# Refining a Minibinder Against a HotDog ACOT-Type Domain

The binder covers an exposed strand edge and a neighboring, largely hydrophobic surface on a HotDog ACOT-type domain-containing protein from Methylobacterium. The first strand of this 88-residue minibinder pairs with that edge, while its helix lies across the nonpolar side chains.

Target sequence: MSQMDLAGGTFVAQRAQGRVVTVSIDAMRFLRPISVGDEVSCYCTLHEEGETSLAVKVEIWVRERSGRNPEKVTEGVLTSVALDDDGKPRSLRGINQS

Starting binder: SNNNMTVKVYWPIDLDGDGEDDDVILELDIEKDGDDLKVDIIIRKKGEDEYEEATAILDEDGDLDIDLENEIIVAVLLLVLKAVKLLQ

Here is the predicted structure of the unmutated complex.
Amino acid sequence: MSQMDLAGGTFVAQRAQGRVVTVSIDAMRFLRPISVGDEVSCYCTLHEEGETSLAVKVEIWVRERSGRNPEKVTEGVLTSVALDDDGKPRSLRGINQS
Amino acid sequence: SNNNMTVKVYWPIDLDGDGEDDDVILELDIEKDGDDLKVDIIIRKKGEDEYEEATAILDEDGDLDIDLENEIIVAVLLLVLKAVKLLQ
Repeated sequence: MSQMDLAGGTFVAQRAQGRVVTVSIDAMRFLRPISVGDEVSCYCTLHEEGETSLAVKVEIWVRERSGRNPEKVTEGVLTSVALDDDGKPRSLRGINQS
Repeated sequence: SNNNMTVKVYWPIDLDGDGEDDDVILELDIEKDGDDLKVDIIIRKKGEDEYEEATAILDEDGDLDIDLENEIIVAVLLLVLKAVKLLQ
């Protein structure tokens, strides 16, 4: 059972007016390599919320096949901006606002 | 290869605007295809049976070909996939 339209798009409640685009990926750090077979978990948390933008911190953690404790291998910050139909910034908190 | 890489993305974010963060889980099944990454994606909220599926290709130039409208999720996917590619 798979369809892109099951939830009207990626668990958002309503189809939004306009769109959100990623404008930067900042502070990305690669602390150590990963190997095939490692368990990889990625944790996203809200870093900062502005009027038209959202910054999300991303951490990547890896646990080796040996079952040792997970260890952070990568972190970074994504910044996305809400845009209107003309490609200009709009308020993020009111997706349906014009 | 005989080993696809599986990545779980945990994202407590308010996707439906109800003021409470939802625990969103993205399950990525990543297969290396030459210099490209082919990705099967399942997107679900924790505790719900409903899910969305998508597929994506990250090519060697770093371009992501995916049919999803949520640009924030696409941006996270791009970051994760680039990190996986660089960390191998």

Every structure and binding effect described here is computed rather than measured. Each step makes substitutions in the template, the best binder so far.

## 1. D16W, E52H and A83I

Binder Asp16 grazes target Phe11, Glu52 hydrogen-bonds to the backbone of target Thr10 and Phe11, and Ala83 skims target Phe30, Ile60 and Thr74. Engineered into the template, D16W, E52H and A83I preserve predicted binding. The variant has no reliable pose, so contacts cannot explain this, and the template stays.

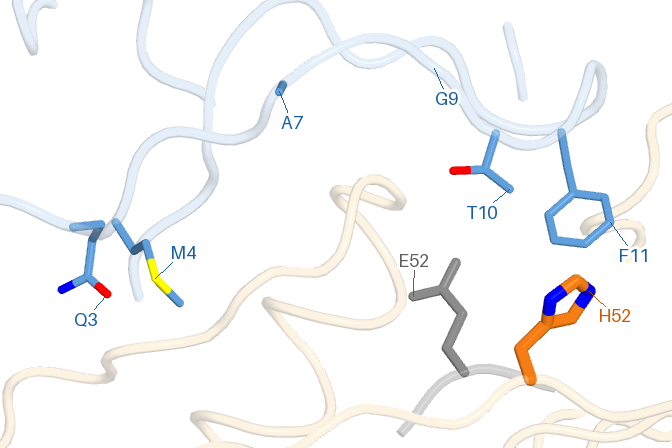
E52H near target Gly9, Thr10 and Phe11, with the old side chain gray, the new one orange and target residues blue. Only one of the repeated predictions is pictured each time, with dashes for its possible hydrogen bonds; some don't hold up in repeat predictions, and the text doesn't count them.

## 2. M5V and V7F

In the binder's first strand, Met5 rests against target Ile34 and Val40, and Val7 against Val40. M5V and V7F, when placed in the template, shift predicted binding unfavorably and are dropped. The pose is uncertain, but shortening methionine may leave a gap, or phenylalanine may crowd the strand.

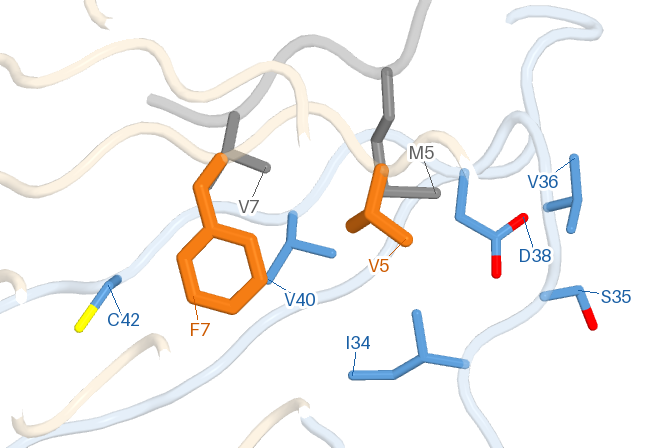
M5V and V7F with target Ile34, Val36 and Val40.

## 3. V76I and L87I

Binder Val76 touches target Leu78, while Leu87 meets target Phe30, Pro33 and Ile34, sharing a backbone hydrogen bond with Ile34. For V76I with L87I, the computed call is worse, and both are discarded. No dependable pose emerges, though even conservative substitutions can disturb a close fit.

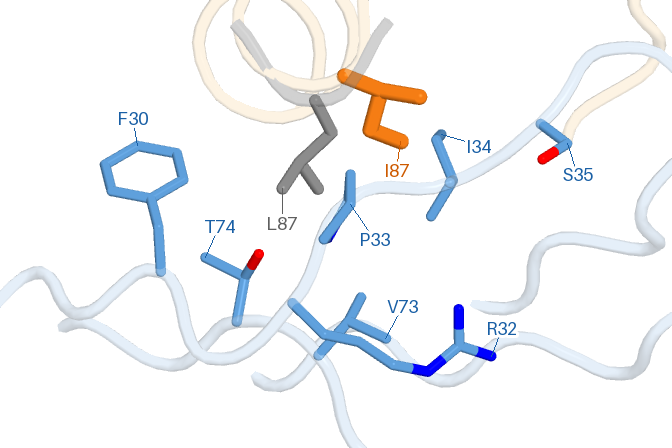
L87I, laid onto the earlier pose, near target Phe30, Pro33 and Ile34.

## 4. Y10F and Y51P

Binder Tyr10 pairs through its backbone with target Cys42 and Cys44 and leans on target Tyr43; Tyr51 touches target Met1. With Y10F and Y51P, the binder is predicted to be on par with the template, which stays. Phe10 keeps the same contacts, suggesting the hydroxyl is dispensable. Pro51 loses Met1, and the shifted pose gives up contacts with target Gly9 and Phe11 at little apparent cost.

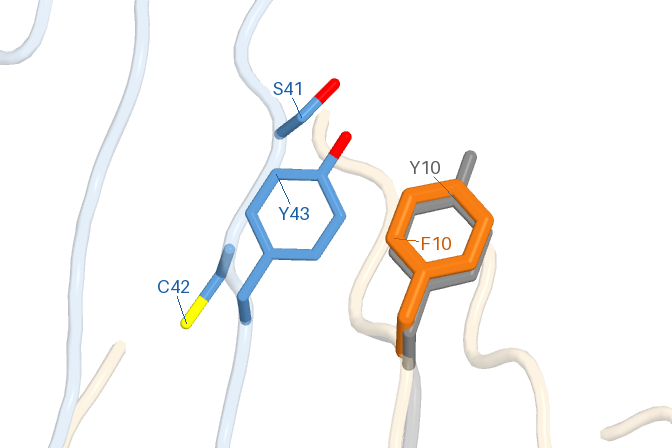
Y10F beside target Cys42 and Tyr43, with the old binder laid onto the new pose.

## 5. D16S, E71M and L87I

Binder Asp16 brushes target Phe11, Glu71 lies against target Val20, and Leu87 sits by target Phe30, Pro33 and Ile34. When D16S, E71M and L87I are introduced, modelled binding is essentially unchanged, so none is kept. Met71 reaches target Ala82 and Leu92, Ser16 makes no lasting contact, and Ile87 loses Pro33 and the backbone bond. Gains and losses may cancel.

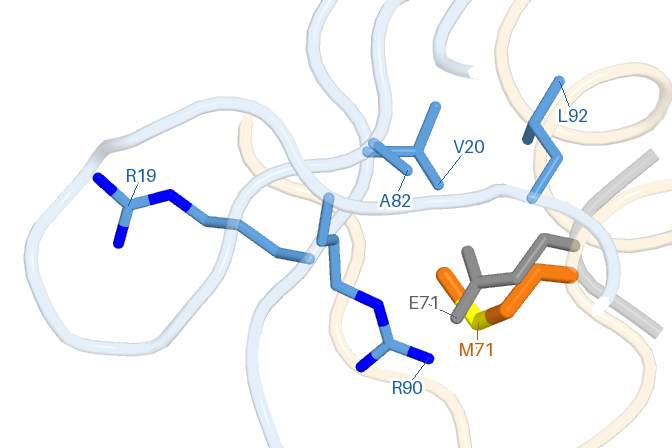
E71M near target Val20, Ala82 and Leu92, with the old binder laid onto the new pose.

## 6. L78H

Leu78 of the binder helix has no stable target contact. The L78H variant's predicted affinity matches that of the template, which is retained. Histidine only skims target Val20 and Thr22, so this position probably sits at the tolerant rim of the interface.

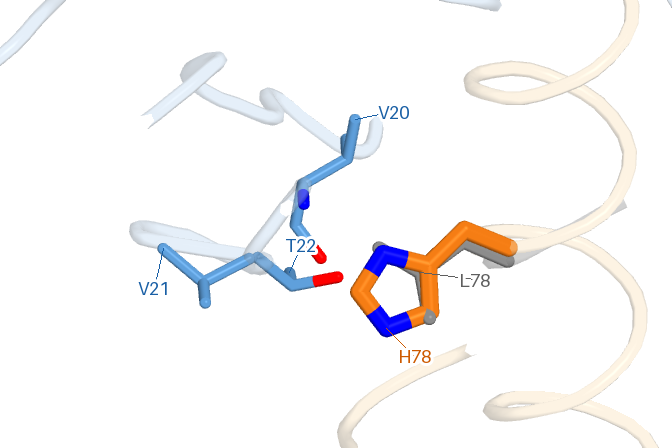
L78H by target Val20 and Thr22, with the old binder laid onto the new pose.

## 7. K8T and A83L

Binder Lys8 pairs through its backbone with target Val40 and Cys42, and Ala83 hardly reaches target Phe30, Ile60 and Thr74. Together, K8T and A83L tighten predicted binding and enter the template. Thr8 keeps the pairing, while Leu83 and binder Leu87 now press against target Ile60. Leucine plausibly fills space that alanine left empty, although threonine's preference for strands may also help.

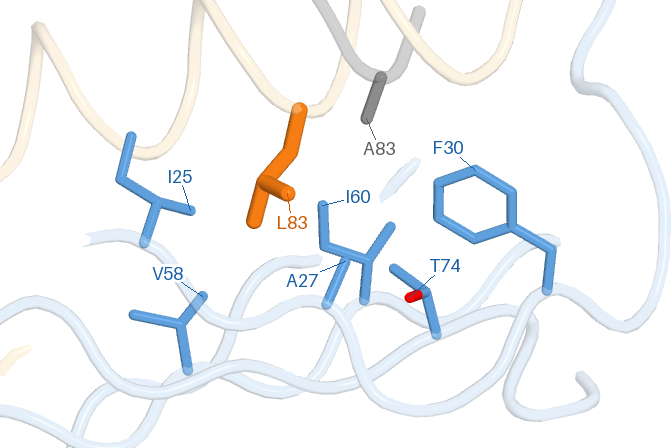
A83L among target Phe30, Val58, Ile60 and Thr74.

## 8. I43V and E50V

Binder Ile43 touches target Leu6, and Glu50 makes no persistent contact. Placing I43V and E50V in the template leaves computed binding where it was, and neither is adopted. Neither valine engages the target, suggesting that the Leu6 contact adds little.

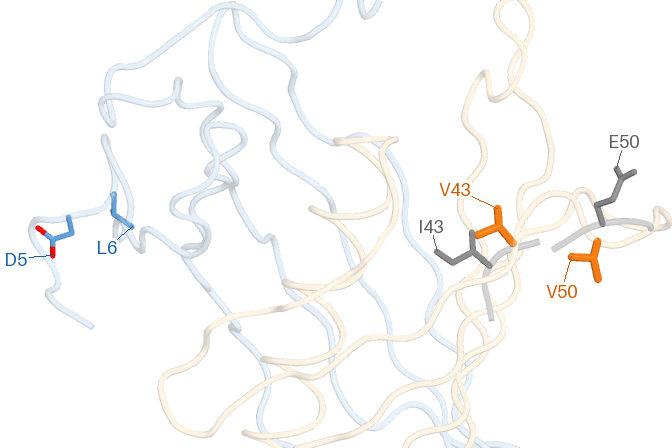
I43V and E50V with target Asp5 and Leu6.

## 9. V9A and E53F

Binder Val9 sits against target Cys42, whereas Glu53 has no regular target partner. The predicted call on V9A with E53F is far worse, and the pair is dropped. No trustworthy pose results. Alanine offers less packing and favors strands less than valine does, which could weaken the pairing, but E53F may share the blame.

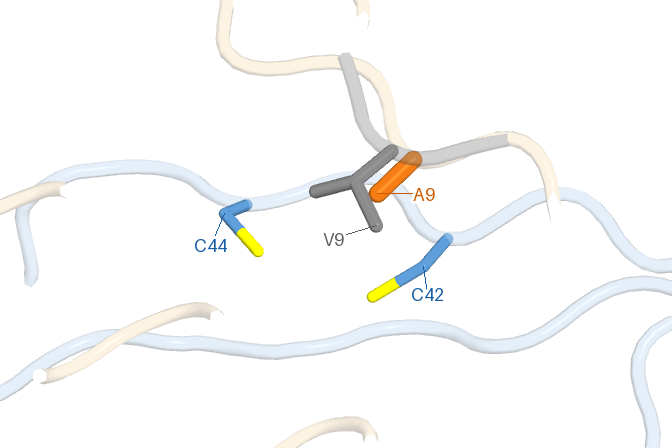
V9A beside target Cys42 and Cys44.

## 10. D16E and K82Q

Neither binder Asp16 nor Lys82 holds a target contact in this template. A binder with D16E and K82Q is expected to bind about as well, so the template stands. Gln82 hydrogen-bonds to target Thr22, while Glu16 remains unengaged. An exposed hydrogen bond may gain little because water competes for it.

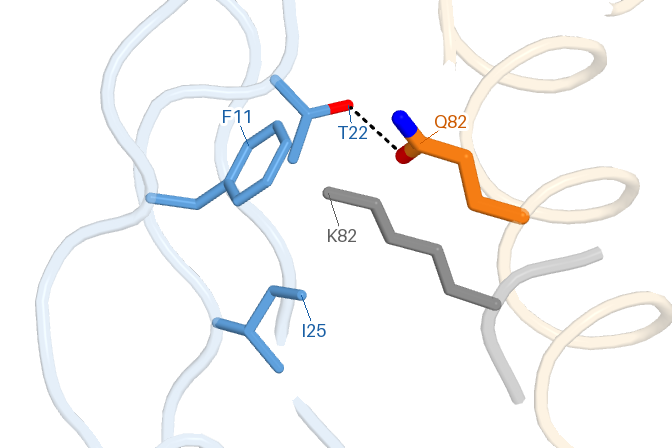
K82Q near target Thr22 and Ile25.

## 11. E71V and L78H

Binder Glu71 now touches target Gln17 and forms a salt bridge with target Arg90; Leu78 grazes target Thr22. Introducing E71V and L78H improves modelled binding, and both carry forward. Val71 lightly meets target Val20, Ala82, Leu92 and their neighbors, His78 has no firm contact, and the pose shift gives binder Asp14 a backbone hydrogen bond with target Arg93. Since L78H alone was neutral on the earlier template, valine is the likelier contributor, perhaps by letting the helix resettle.

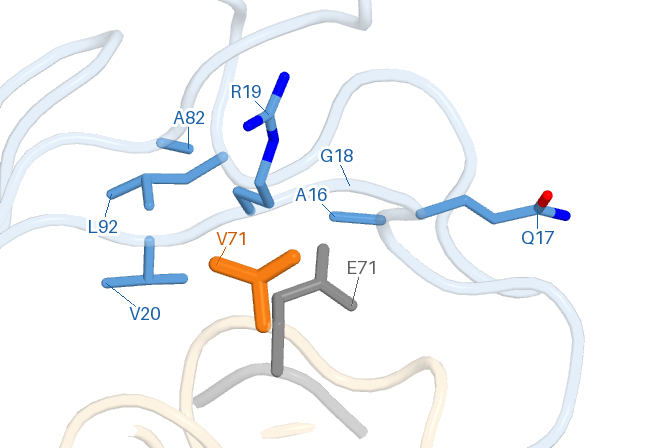
E71V near target Gln17, Val20, Ala82 and Leu92.

## 12. A75I

Ala75 of the binder helix touches target Val20. With A75I, predicted affinity increases, and the variant becomes the template. Ile75 keeps Val20 and adds target Leu54 and Ser80. As the pose adjusts, binder Val71 and Ile72 settle against target Leu92, and Leu83 against target Phe30. This lone substitution earns the credit, probably by filling a mostly nonpolar hollow.

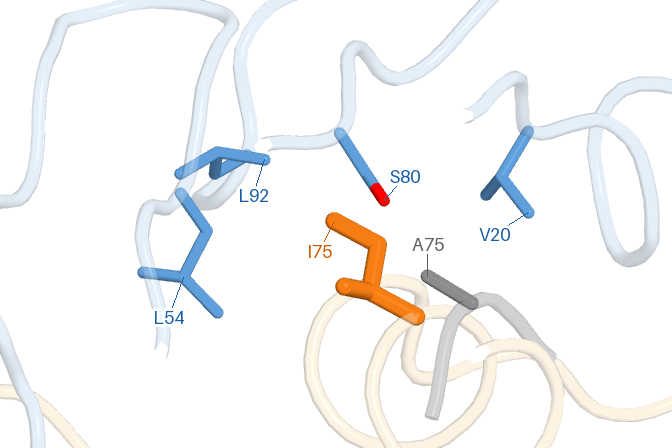
A75I among target Val20, Leu54, Ser80 and Leu92.

## 13. D65M and L79K

Binder Asp65 has no settled target contact, while Leu79 lies against target Val56 and Leu78. Engineered into the template, D65M and L79K loosen predicted binding and are rejected. Met65 just brushes target Ala13. Lys79 hydrogen-bonds to target Ser80 and the Leu78 backbone but loses Val56, and binder Val71 loses its packing. Those bonds probably cannot repay the cost of burying a charge.

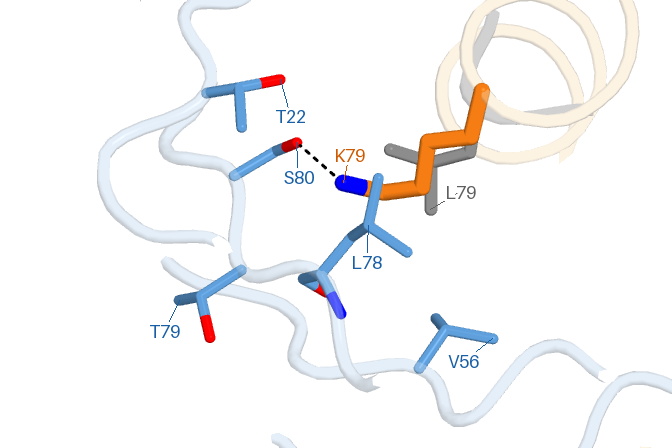
L79K near target Val56, Leu78 and Ser80.

## 14. M5F and I13V

Binder Met5 contacts target Ile34 and Ser35, and Ile13 contacts target Leu46. M5F and I13V shift computed binding unfavorably, so the template stays. Phe5 retains only Ile34, Val13 lets go of Leu46, and binder Asp14 loses its backbone bond with target Arg93. Poorer fit at either end of the strand could be responsible.

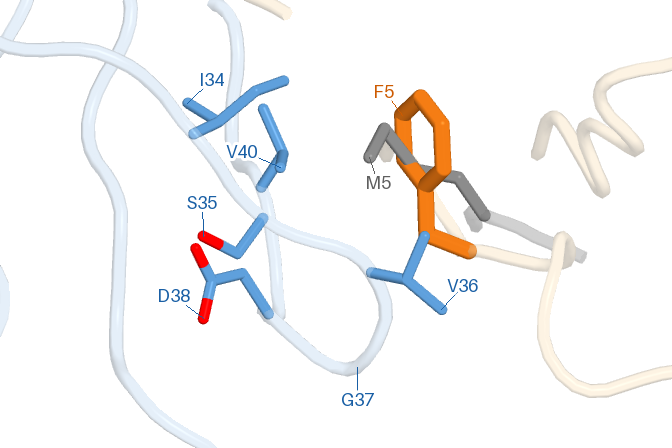
M5F beside target Ile34, Ser35 and Val36.

## 15. W11T, P12A and L79V

Binder Trp11 spreads over target Cys44, Thr45, Leu46, Leu54 and Val56. Pro12 grazes target Cys44, and Leu79 meets target Val56 and Leu78. For W11T, P12A and L79V, the predicted call is far better, and all three join the template.

Thr11 touches Cys44 and hydrogen-bonds to its backbone, Ala12 skims Cys44 and Leu46, and Val79 keeps leucine's partners. Binder Val76 gains target Leu46. Smaller side chains may let the helix seat more closely, and removing proline may relax the strand, but these effects cannot be separated.

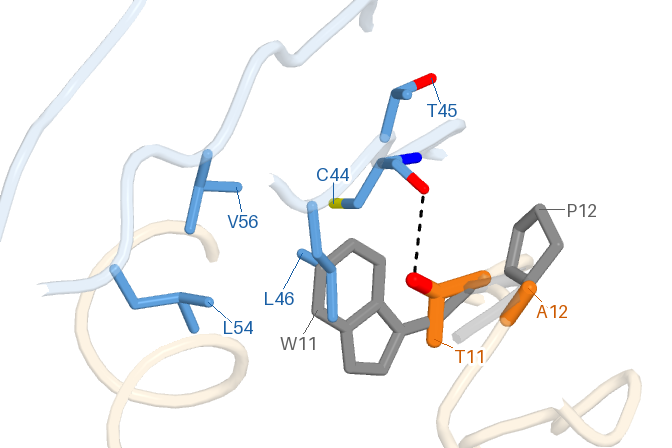
W11T and P12A near target Cys44, Leu46, Leu54 and Val56.

## 16. D14E, V71P and K82S

Binder Asp14 forms a salt bridge and backbone hydrogen bond with target Arg93, Val71 touches target Ala82 and Leu92, and Lys82 hydrogen-bonds to target Thr22. The binder with D14E, V71P and K82S is predicted to be on par with the template and is not kept. Glu14 only grazes Arg93, Ser82 loses Thr22, and Pro71 meets target Arg90 and Leu92. New contacts, including a backbone bond between binder Glu69 and Arg90, may offset the losses.

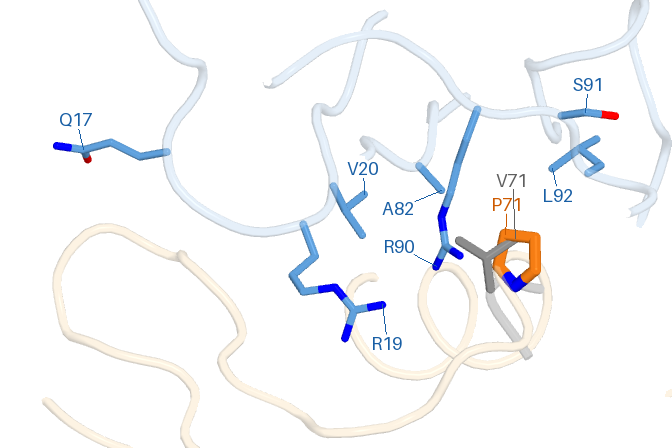
V71P near target Ala82, Arg90 and Leu92.

## 17. Y10I, I75Y and L87E

Binder Tyr10 pairs with target Cys42 and Cys44, Ile75 contacts target Val20, Leu54 and Ser80, and Leu87 nestles against target Phe30, Ile34 and Ile60. When Y10I, I75Y and L87E are introduced, predicted binding is greatly weakened, and all are discarded. In a different pose, Ile10 pairs with target Val40 and Cys42, Tyr75 moves to target Ile25, Val58 and Leu78, and Glu87 disengages. The slipped strand register, tyrosine's bulk and a charge facing a hydrophobic patch are all plausible causes.

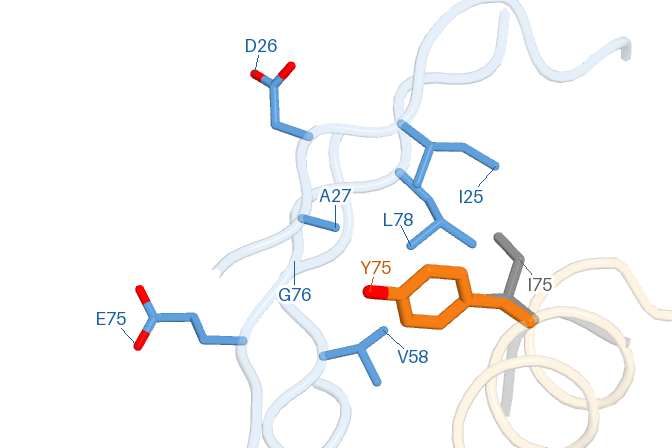
I75Y near target Ile25, Val58 and Leu78, with the old binder laid onto the new pose.

## What the target wants from a binder

The best design comes from step 15 and carries K8T, W11T, P12A, E71V, A75I, L78H, L79V and A83L. Its modelled interface is confident, and it is predicted to bind far better than the starting binder.

Final binder: SNNNMTVTVYTAIDLDGDGEDDDVILELDIEKDGDDLKVDIIIRKKGEDEYEEATAILDEDGDLDIDLENVIIVIVLHVVLKLVKLLQ

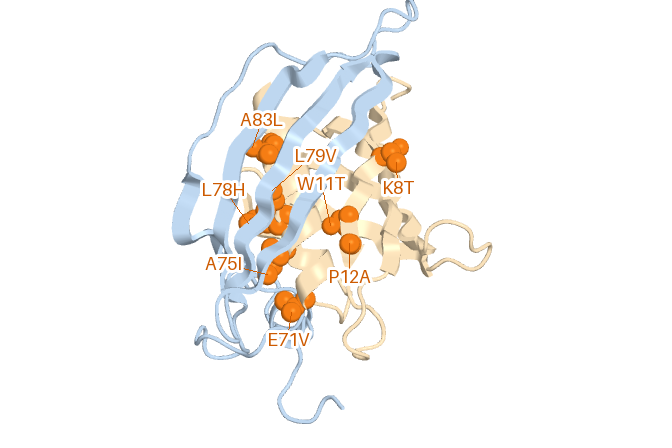
The final complex, with the target pale blue, the binder pale orange and substituted side chains as orange spheres.

The predictions favor a binder strand whose positions 8 and 10 pair through the backbone with target Val40, Cys42 and Cys44. Nonpolar Met5, Val7, Val9 and Ile13 support it, with compact threonine and alanine at 11 and 12.

On the binder helix, they favor aliphatic side chains sized to their sites: Ile75 against target Val20 and Leu54, Val79 against target Val56 and Leu78, and Leu83 and Leu87 against target Phe30 and Ile60. Polar contacts at the rim, from binder positions 14 and 82, appear more negotiable.

The changes to avoid, though inferred from combined substitutions, are charges at binder positions 79 or 87, aromatic bulk at 5, 7 or 75, and shortened side chains at 5, 9 or 13.